Notes on a Nanobody Against a Cyanobacterial Single-Stranded DNA-Binding Protein

The most distinctive residue at this site is an asparagine near the end of a target helix, between a glycine and a tyrosine. It offers polar groups in a largely nonpolar neighborhood, where valines line the helix and a leucine and a tyrosine sit on nearby strands. The target is the single-stranded DNA-binding protein of the cyanobacterium Tolypothrix sp. NIES-4075, possibly one domain of it. Proteins of this family coat and protect exposed single strands of DNA.

Target sequence: MNYINKVMLVGRCGQEPDLKYFESGAVKGSMSIAVRLPYRSEQALWFDLVAWGNQAVVIGNYVRKGTQIAITGEFGFDRYMHHLYYFQQI

The binder was a nanobody, a single antibody domain that reaches its target mainly through three loops, CDR1, CDR2 and CDR3. Residues are numbered sequentially along each chain.

Starting nanobody, the first parent sequence: QVQLVESGGGLVQPRGSLRLSCAASGFTPSILMMSWYRQAPGKEREMVSTILIGRGSTNYSDSVKGRFTISRDNAKNTVYLHMNSLKPEDTAVYYCNALLYNSSPWGQGTQVTVSS

Co-folded model of the target and the binder:
């Protein structure tokens, strides 16, 4: 069965991205972004982003607190009670 | 289209030091990360150290922390692994790896032997 799971967001990085390096050579990048609601809202929606491999390395190289980024990814679920979105740079 | 050439390997006594070099050529501005790996006979290749080319951040495996240092010279497109306090268990072929967006080329490897 086919399904669609795609998230497209533009937002600003909240805290410095975190990179974790594993002994296997795998790299995981974690960050959050604030997405401002259109019209009438001063509040932001916060999304947790996770990226692996090349995308994690790109995050580590170029994304800082306050950086505006656009992402395309998939909505996911963290088994430890966090909502995870896989980061994919446009 | 990136080529990597390692050098600096050799035979060294325990507690000695050695500096490995990895020179990159070709389309080097596309390199995102440079890494050192090692493989001892009969064992799987393992990560030793990495450096992010953009930010300069470094990372080390637990087995080498405090003893090895990765650094780079952007003018020469070269990454170094400074190895201190060497132990017989550091004996391995050391490989340089570059991560580009669409490829991950390897060098040919350089042998490091720490006498027991």
């Amino acid at each position: 069965m086919n399904y669609i799971n795609k998230v497209m967001l533009v937002g600003r990085c909240g805290q410095e991205p975190d990179l974790k390096y594993f002994e296997s050579g795998a790299v995981k990048g974690s960050m959050s972004i604030a997405v401002r609601l259109p019209y009438r809202s001063e509040q932001a929606l916060w999304f947790d982003l996770v990226a692996w491999g090349n995308q994690a390395v790109v995050i580590g190289n170029y994304v800082r607190k306050g950086t505006q980024i656009a992402i395309t990814g998939e909505f996911g679920f963290d088994r430890y009670m966090h909502h995870l979105y896989y980061f994919q740079q446009i | 289209q990136v080529q990597l050439v390692e050098s600096g390997g050799g035979l060294v006594q325990p507690r000695g030091s050695l500096r490995l070099s990895c020179a990159a050529s070709g389309f080097t501005p596309s390199i995102l990360m440079m890494s050192w790996y090692r493989q001892a006979p009969g064992k799987e290749r393992e990560m030793v150290s990495t450096i992010l080319i953009g930010r300069g951040s470094t990372n080390y495996s637990d087995s080498v922390k405090g003893r090895f240092t990765i650094s780079r010279d952007n003018a020469k497109n070269t990454v170094y692994l400074h190895m201190n306090s060497l132990k017989p268990e550091d004996t391995a072929v050391y490989y340089c790896n570059a991560l580009l967006y669409n490829s991950s080329p390897w060098g040919q490897g350089t042998q490091v032997t720490v006498s027991s």

The asparagine is target N61. In the starting model, binder residues L32, G54 and R55 all hydrogen-bonded to it through their backbones. Binder L52 packed against target L19 and G60, and binder R55 formed a salt bridge with target E16. Structures and binding changes alike came from a computational model judging predicted interfaces, and nothing was measured.

1. The first variant carried L32→I in CDR1. The parent's L32 made a backbone hydrogen bond to target N61. Compared with the parent sequence, the variant's predicted binding was judged about equivalent, so the parent was kept. The modelled I32 held the same backbone bond and added packing on target V57. Leucine and isoleucine are similar in size and greasiness, which may be why so little changed.

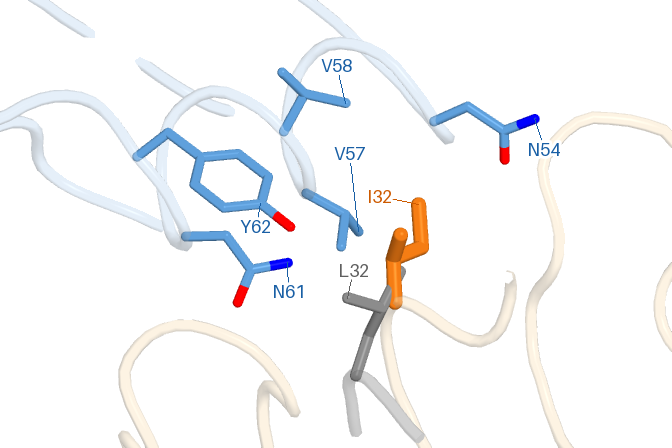
L32→I, with the old side chain in gray, the new one in orange and target residues, including V57 and N61, in blue. Here and below, any dashes link polar atoms that lie close in one sampled model; some don't hold up in repeat predictions, and the text doesn't count them.

2. The next variant combined L32→M in CDR1, L52→R in CDR2, and L100→Y and Y101→M in CDR3. In the parent, L32 and Y101 made backbone hydrogen bonds to target N61 and N54, L52 packed on L19 and G60, and L100 only grazed N54. Here is the call for the four together: predicted binding was far down, and the parent stayed. The model could not place the changed residues reliably, so there were no new contacts to read. A charged arginine in a greasy leucine's place is a plausible problem, but the group cannot assign blame.

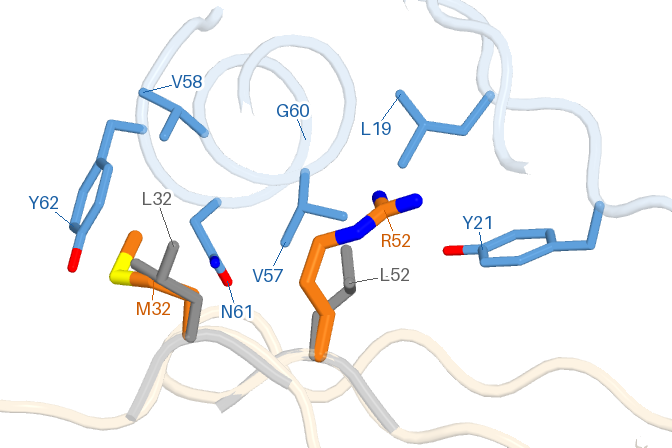
L52→R and L32→M laid onto the parent's pose, near target L19, V57, G60 and N61.

3. This variant made a single replacement, G54→A, in CDR2. G54 had no side chain to offer and met target N61 through a backbone hydrogen bond. Relative to the parent sequence, G54→A was predicted to bind better, and it became the new parent. A54 kept the backbone bond and also packed on target N61 and Y62. Elsewhere, L32 gained packing on V58 and Y101 on N54, while L99 lost its packing on N54. The likely benefit is a small nonpolar surface added without bulk.

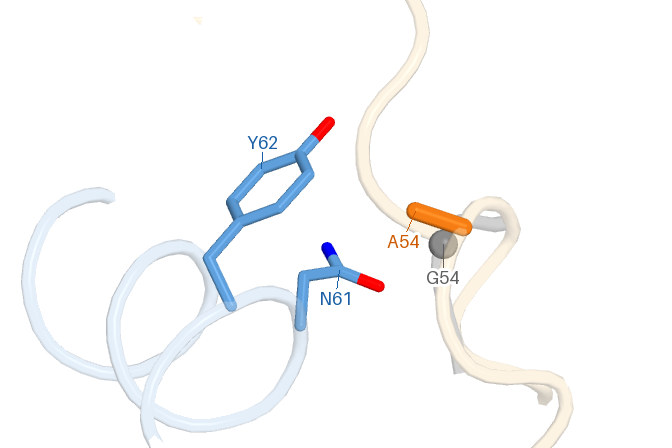
G54→A beside target N61 and Y62.

4. Next came L99→I in CDR3. In the current parent, L99 packed on target V57. The nanobody bearing L99→I was predicted to perform much like the parent sequence, which was retained. I99 packed on both N54 and V57, and Y37 reached G25, but L32 lost V58, R55 lost its packing on N61, and Y101 lost its packing on N54. These gains and losses may roughly have cancelled, as might be expected from swapping one greasy side chain for another of equal size.

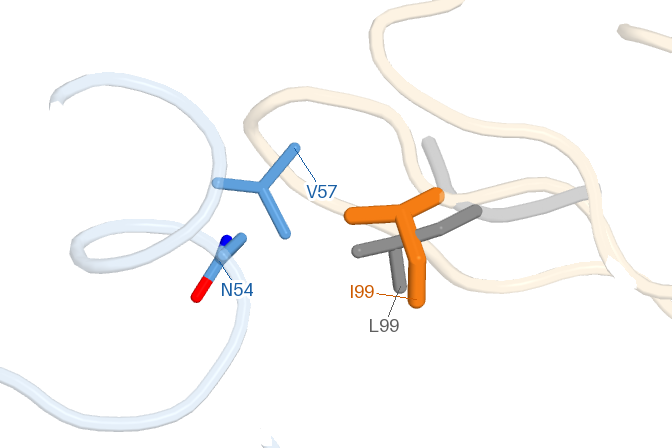
L99→I beside target N54 and V57.

5. Four replacements came together here: L32→N in CDR1, and L99→M, L100→G and Y101→D in CDR3. The parent's L32 packed on target V58 and bonded through its backbone to N61. L99 packed on V57, L100 grazed N54, and Y101 both packed on N54 and met it with a backbone hydrogen bond. Predicted binding change for the set: an increase, and the variant became the parent. N32 kept the N61 bond and added a hydrogen bond to N54, which D101 also hydrogen-bonded. M99 spread over V27, G53, N54 and V57, while G100 still only grazed N54. Polar side chains suit polar N54, a reasonable partial explanation, though the four contributions cannot be separated.

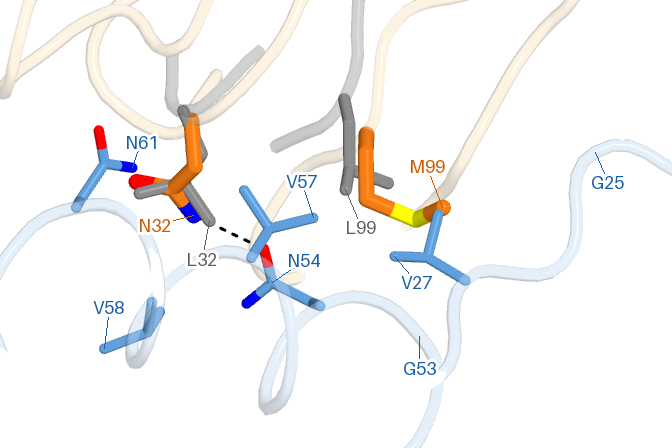
L32→N and L99→M near target V27, G53, N54, V57 and N61.

6. This variant joined N32→S in CDR1, L52→H in CDR2, and G100→N and D101→W in CDR3. In the parent, N32 and D101 hydrogen-bonded to target N54, N32's backbone also bonded to N61, L52 packed on L19, G60 and N61, and G100 lay lightly against N54. Set against the parent sequence, the variant's binding was judged far worse by prediction, and it was dropped. None of the four new residues was placed dependably. Histidine is more polar than the leucine it replaced, which may have contributed, but the result belongs to the whole group.

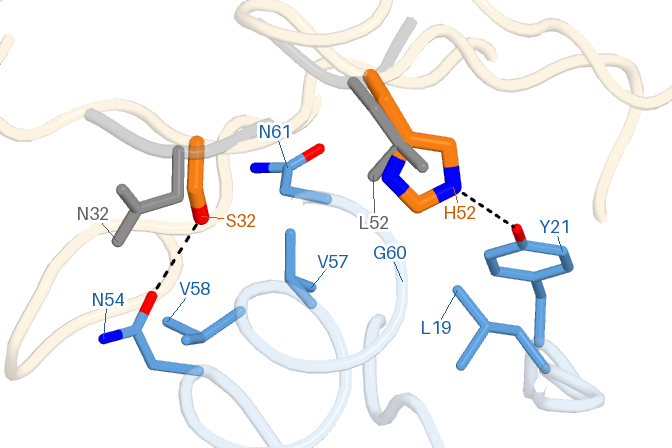
L52→H and N32→S near target L19, N54, G60 and N61.

7. The replacement P29→S lay in CDR1, at a position with no lasting contact to the target. Here the call was flat: predicted binding stayed about the same, and the parent was unchanged. S29 made no lasting contact either. A residue away from the interface has little direct means of altering it, which fits the outcome.

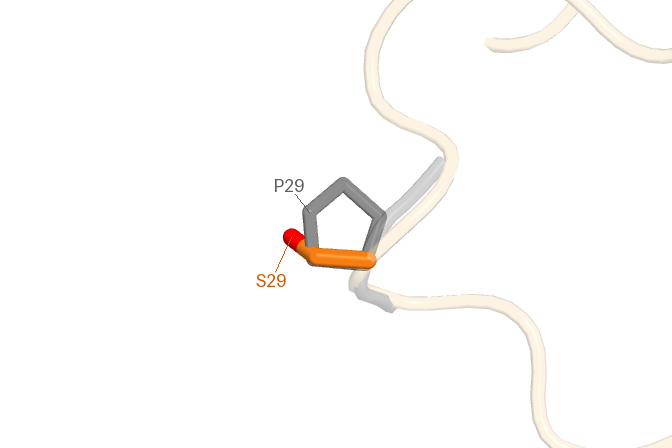
P29→S, with no target residue close enough to be drawn.

8. L52→I was tested alone in CDR2. L52 packed on target L19, G60 and N61. Relative to the parent sequence, L52→I was predicted to bind far worse, and the parent stood. I52 still packed on G60 and N61 but exchanged L19 for V57. M33 moved from Y21 to V27, and M99 no longer packed on V57. Since isoleucine is as greasy as leucine and equal in size, the branched shape of its side chain is the likelier difficulty.

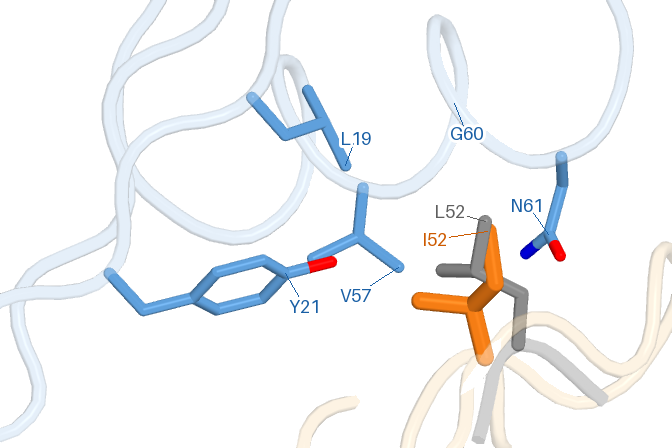
L52→I near target L19, V57, G60 and N61.

9. N102→G changed a CDR3 residue that had no steady contact with the target. The nanobody bearing it was predicted to perform about as the parent sequence did, so the parent remained in place. G102 touched nothing consistently either. As with P29, distance from the target probably explains the indifference.

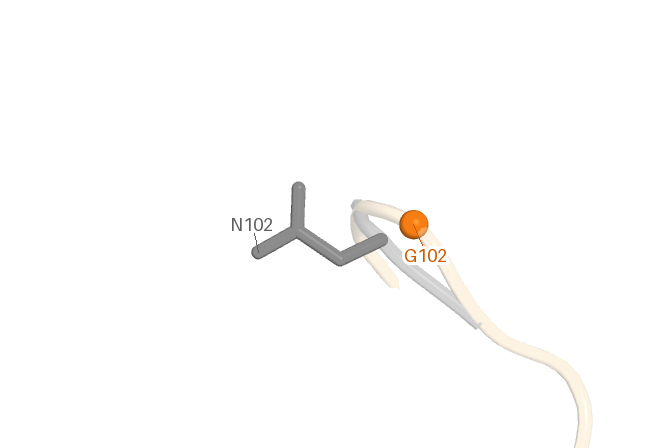
N102→G, with no target residue close enough to be drawn.

10. L52→V returned to the CDR2 position where L52 covered target L19, G60 and N61. Predicted binding change: a large decrease, and the parent was kept. V52 could not be positioned with confidence, so its contacts are unknown. Valine is shorter than leucine and, like isoleucine, branches close to the backbone. Both features may make it a poor substitute.

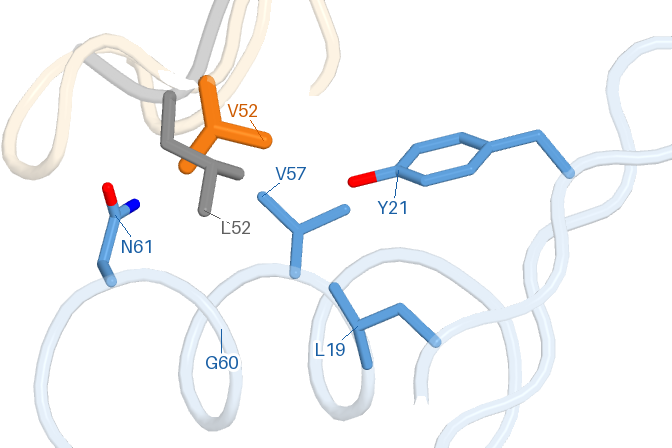
L52→V near target L19, V57, G60 and N61.

11. Four replacements were combined: L52→Q, A54→L and N59→T in CDR2, with G100→I in CDR3. In the parent, L52 packed on target L19, G60 and N61. A54 packed on N61 and Y62 and bonded to N61 through its backbone, N59 packed on Y21, and G100 skimmed N54. Next to the parent sequence, this variant's binding was judged far worse in the prediction, and it was set aside. The model gave no trustworthy placement for the new residues. Glutamine brings polarity where leucine met L19, one possible cause among several that cannot be separated.

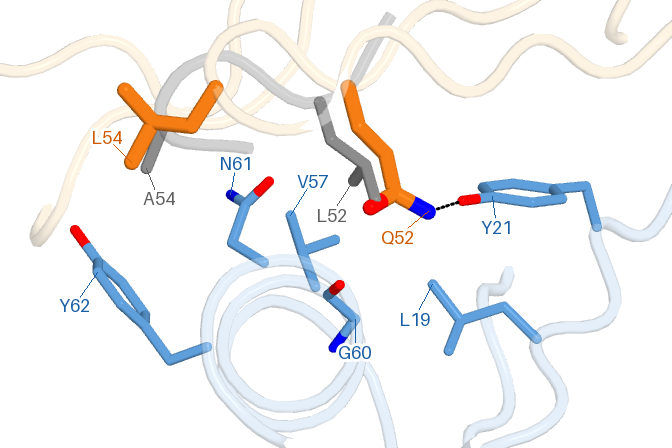
L52→Q and A54→L near target L19, G60, N61 and Y62.

12. I53→Y placed an aromatic ring in CDR2, where I53 made only slight contact with target N61. The call was level: predicted binding was about the same, and the parent was retained. Y53 also met N61 only lightly. Meanwhile L52 lost its modelled packing on L19 without a predicted penalty, so losing that contact cannot by itself account for the poor showing of L52→I. The weak contact at 53 probably explains its tolerance.

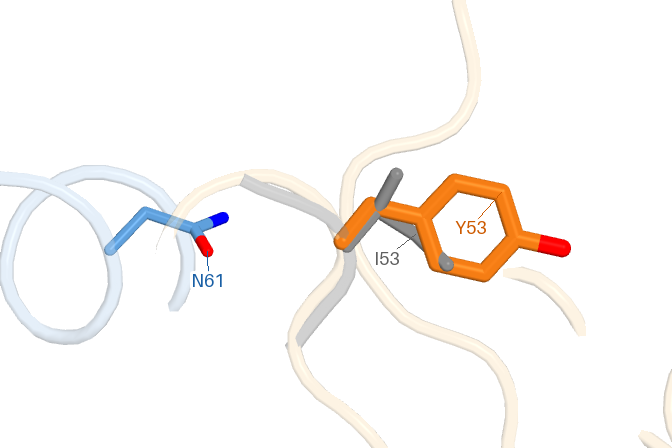
I53→Y beside target N61.

13. D101→E lengthened an acidic side chain in CDR3. D101 hydrogen-bonded to target N54. Relative to the parent sequence, D101→E was predicted to bind about the same, and the parent did not change. E101 only brushed N54, without the modelled hydrogen bond. The contacts alone do not explain why that loss carried no predicted cost, though the negative charge was preserved.

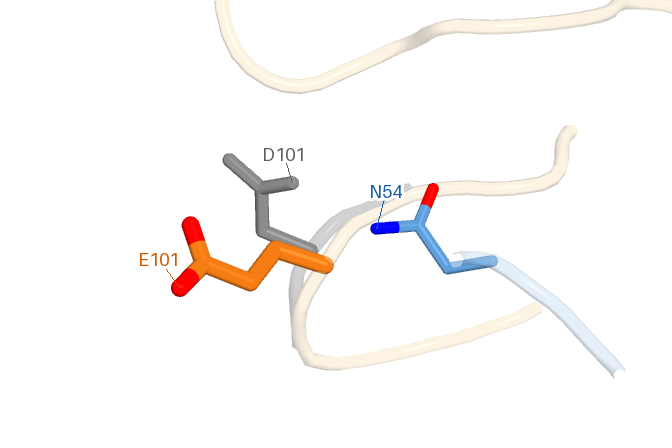
D101→E beside target N54.

14. T50→D introduced a negative charge in CDR2, where T50 packed on target Y21. The nanobody bearing T50→D was predicted to underperform the parent sequence, which stayed in place. D50 still packed on Y21, but M33 lost its packing there and L52 lost its packing on N61. The like-charge approach of binder E44 to target E23 also disappeared. A charged group against an aromatic ring is a plausible liability.

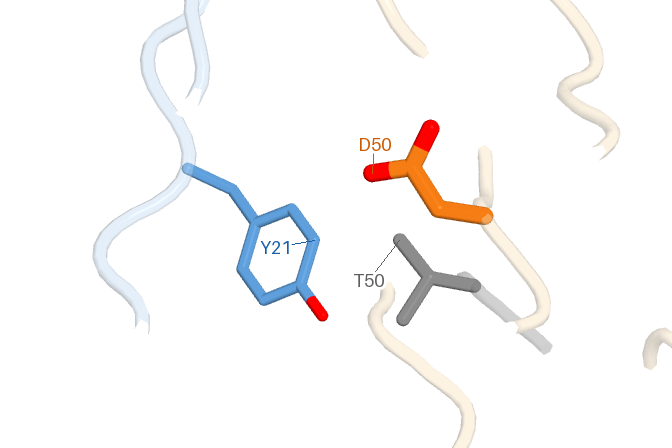
T50→D beside target Y21.

15. I53→L returned to the CDR2 residue resting lightly on target N61. Predicted binding change: essentially none, so the parent was kept. L53 touched N61 just as lightly, and L52 gave up its packing on N61. Replacing one greasy side chain with another at a marginal contact would be expected to matter little.

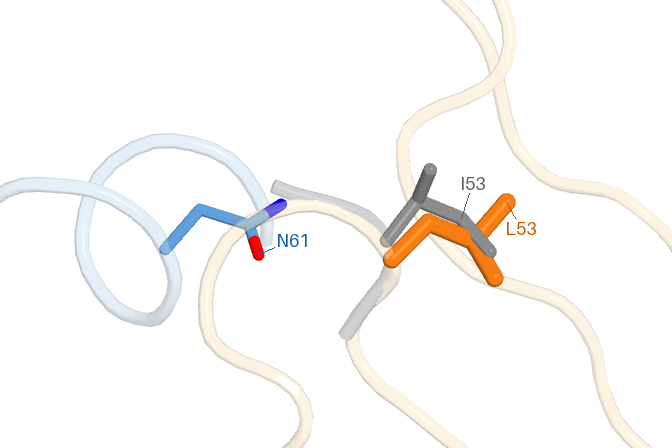
I53→L beside target N61.

16. T50→P revisited the CDR2 position packed on target Y21. Measured against the parent sequence in the same computation, its predicted binding was judged better, and it became the new parent. P50 still packed on Y21. M33 lost Y21, E44 moved away from E23, and L52 lost N61, the same losses seen with T50→D. What differed was M47, which now packed on E23 and G25 and formed a backbone-to-backbone hydrogen bond with E23. Those gains, with an uncharged side chain against Y21, may explain the preference.

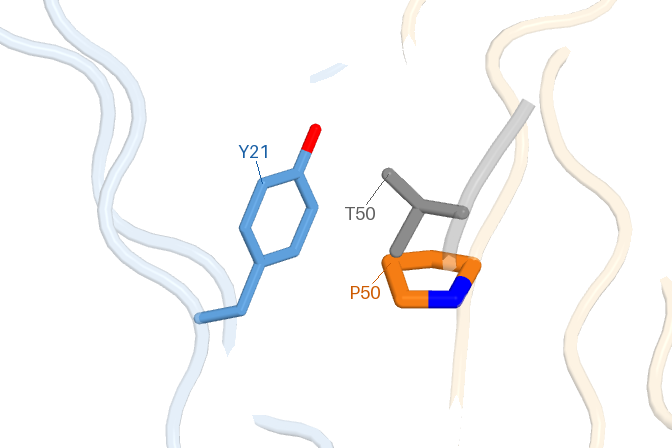
T50→P beside target Y21.

17. This variant grouped R55→I and N59→M in CDR2 with G100→Y and D101→H in CDR3. R55 formed a salt bridge with target E16, used its side chain to hydrogen-bond to G60's backbone, and bonded to N61 through its own backbone. It also packed on N61 and R64, despite sharing R64's positive charge. N59 packed on Y21, G100 grazed N54, and D101 hydrogen-bonded to N54. The call for the group was steeply down in predicted binding, and the parent was kept. I55 retained only packing on R64, M59 still packed on Y21, Y100 had no lasting contact, and H101 just touched N54. M47 also lost its contacts with E23. Uncharged isoleucine cannot form a salt bridge with E16, a probable contributor within an inseparable set.

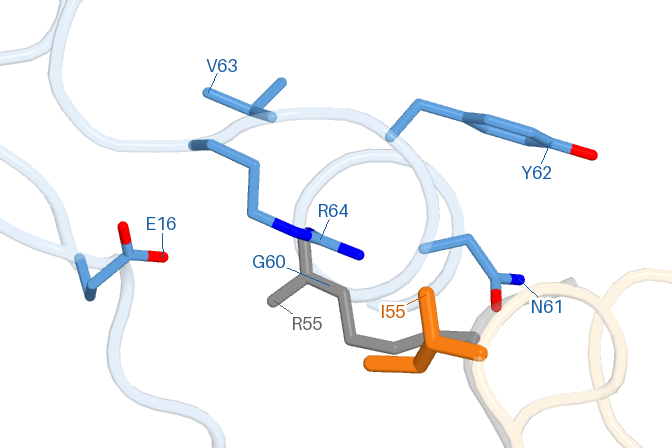
R55→I near target E16, G60, N61 and R64.

18. I53→V trimmed the CDR2 side chain lying lightly against target N61. Relative to the parent sequence, I53→V was predicted to bind about the same, and the parent was not replaced. V53 made the same slight contact. The small role of this side chain probably accounts for the result.

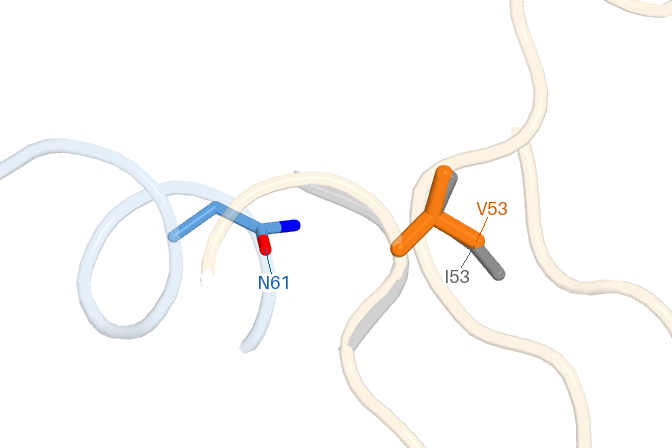
I53→V beside target N61.

The best design overall was therefore the T50→P variant, which also carried G54→A, L32→N, L99→M, L100→G and Y101→D. Its predicted binding was far better than that of the starting nanobody, and its modelled interface was confident.

Final nanobody sequence: QVQLVESGGGLVQPRGSLRLSCAASGFTPSINMMSWYRQAPGKEREMVSPILIARGSTNYSDSVKGRFTISRDNAKNTVYLHMNSLKPEDTAVYYCNAMGDNSSPWGQGTQVTVSS

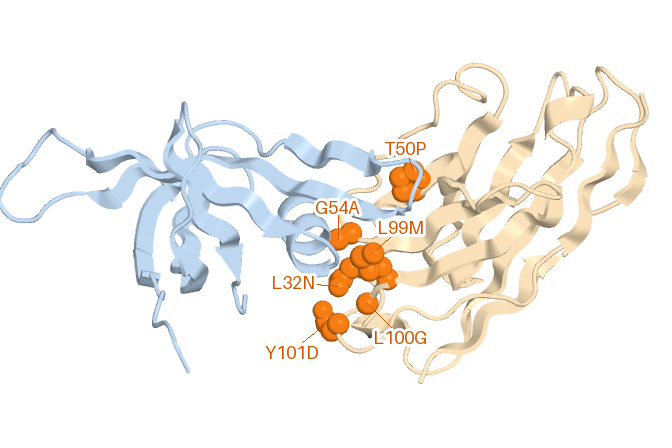
The whole final complex, with the target in pale blue, the nanobody in pale orange and side chains that differ from the start as orange spheres.

What this target wants, as far as the predictions show, is a compact nonpolar contact bordered by well-placed polar groups. They most clearly favor leucine at 52, against target L19 and G60. Isoleucine and valine were each far worse alone, and arginine, histidine and glutamine appeared only in far-worse groups. Greasiness alone was not enough there.

At 54, small alanine was favored over glycine beside N61 and Y62; leucine was tried only within a failing group. At 50, a neutral side chain suited Y21, with proline favored over threonine and aspartate disfavored.

Toward N54, the predictions favor asparagine at 32 and an acidic residue at 101, with methionine at 99 and glycine at 100. These four arrived together, so their separate values are uncertain, although glutamate matched aspartate at 101. Larger residues at 100 occurred only in far-worse groups, which makes bulk there a risk but not a proven fault.

R55 is worth keeping for its modelled salt bridge with E16, and N59 for its packing on Y21, though neither was tested alone. Positions 29, 53 and 102 tolerated the replacements tried, so they offer freedom but little expected gain. Above all, the predictions advise against disturbing L52 or placing a negative charge at 50.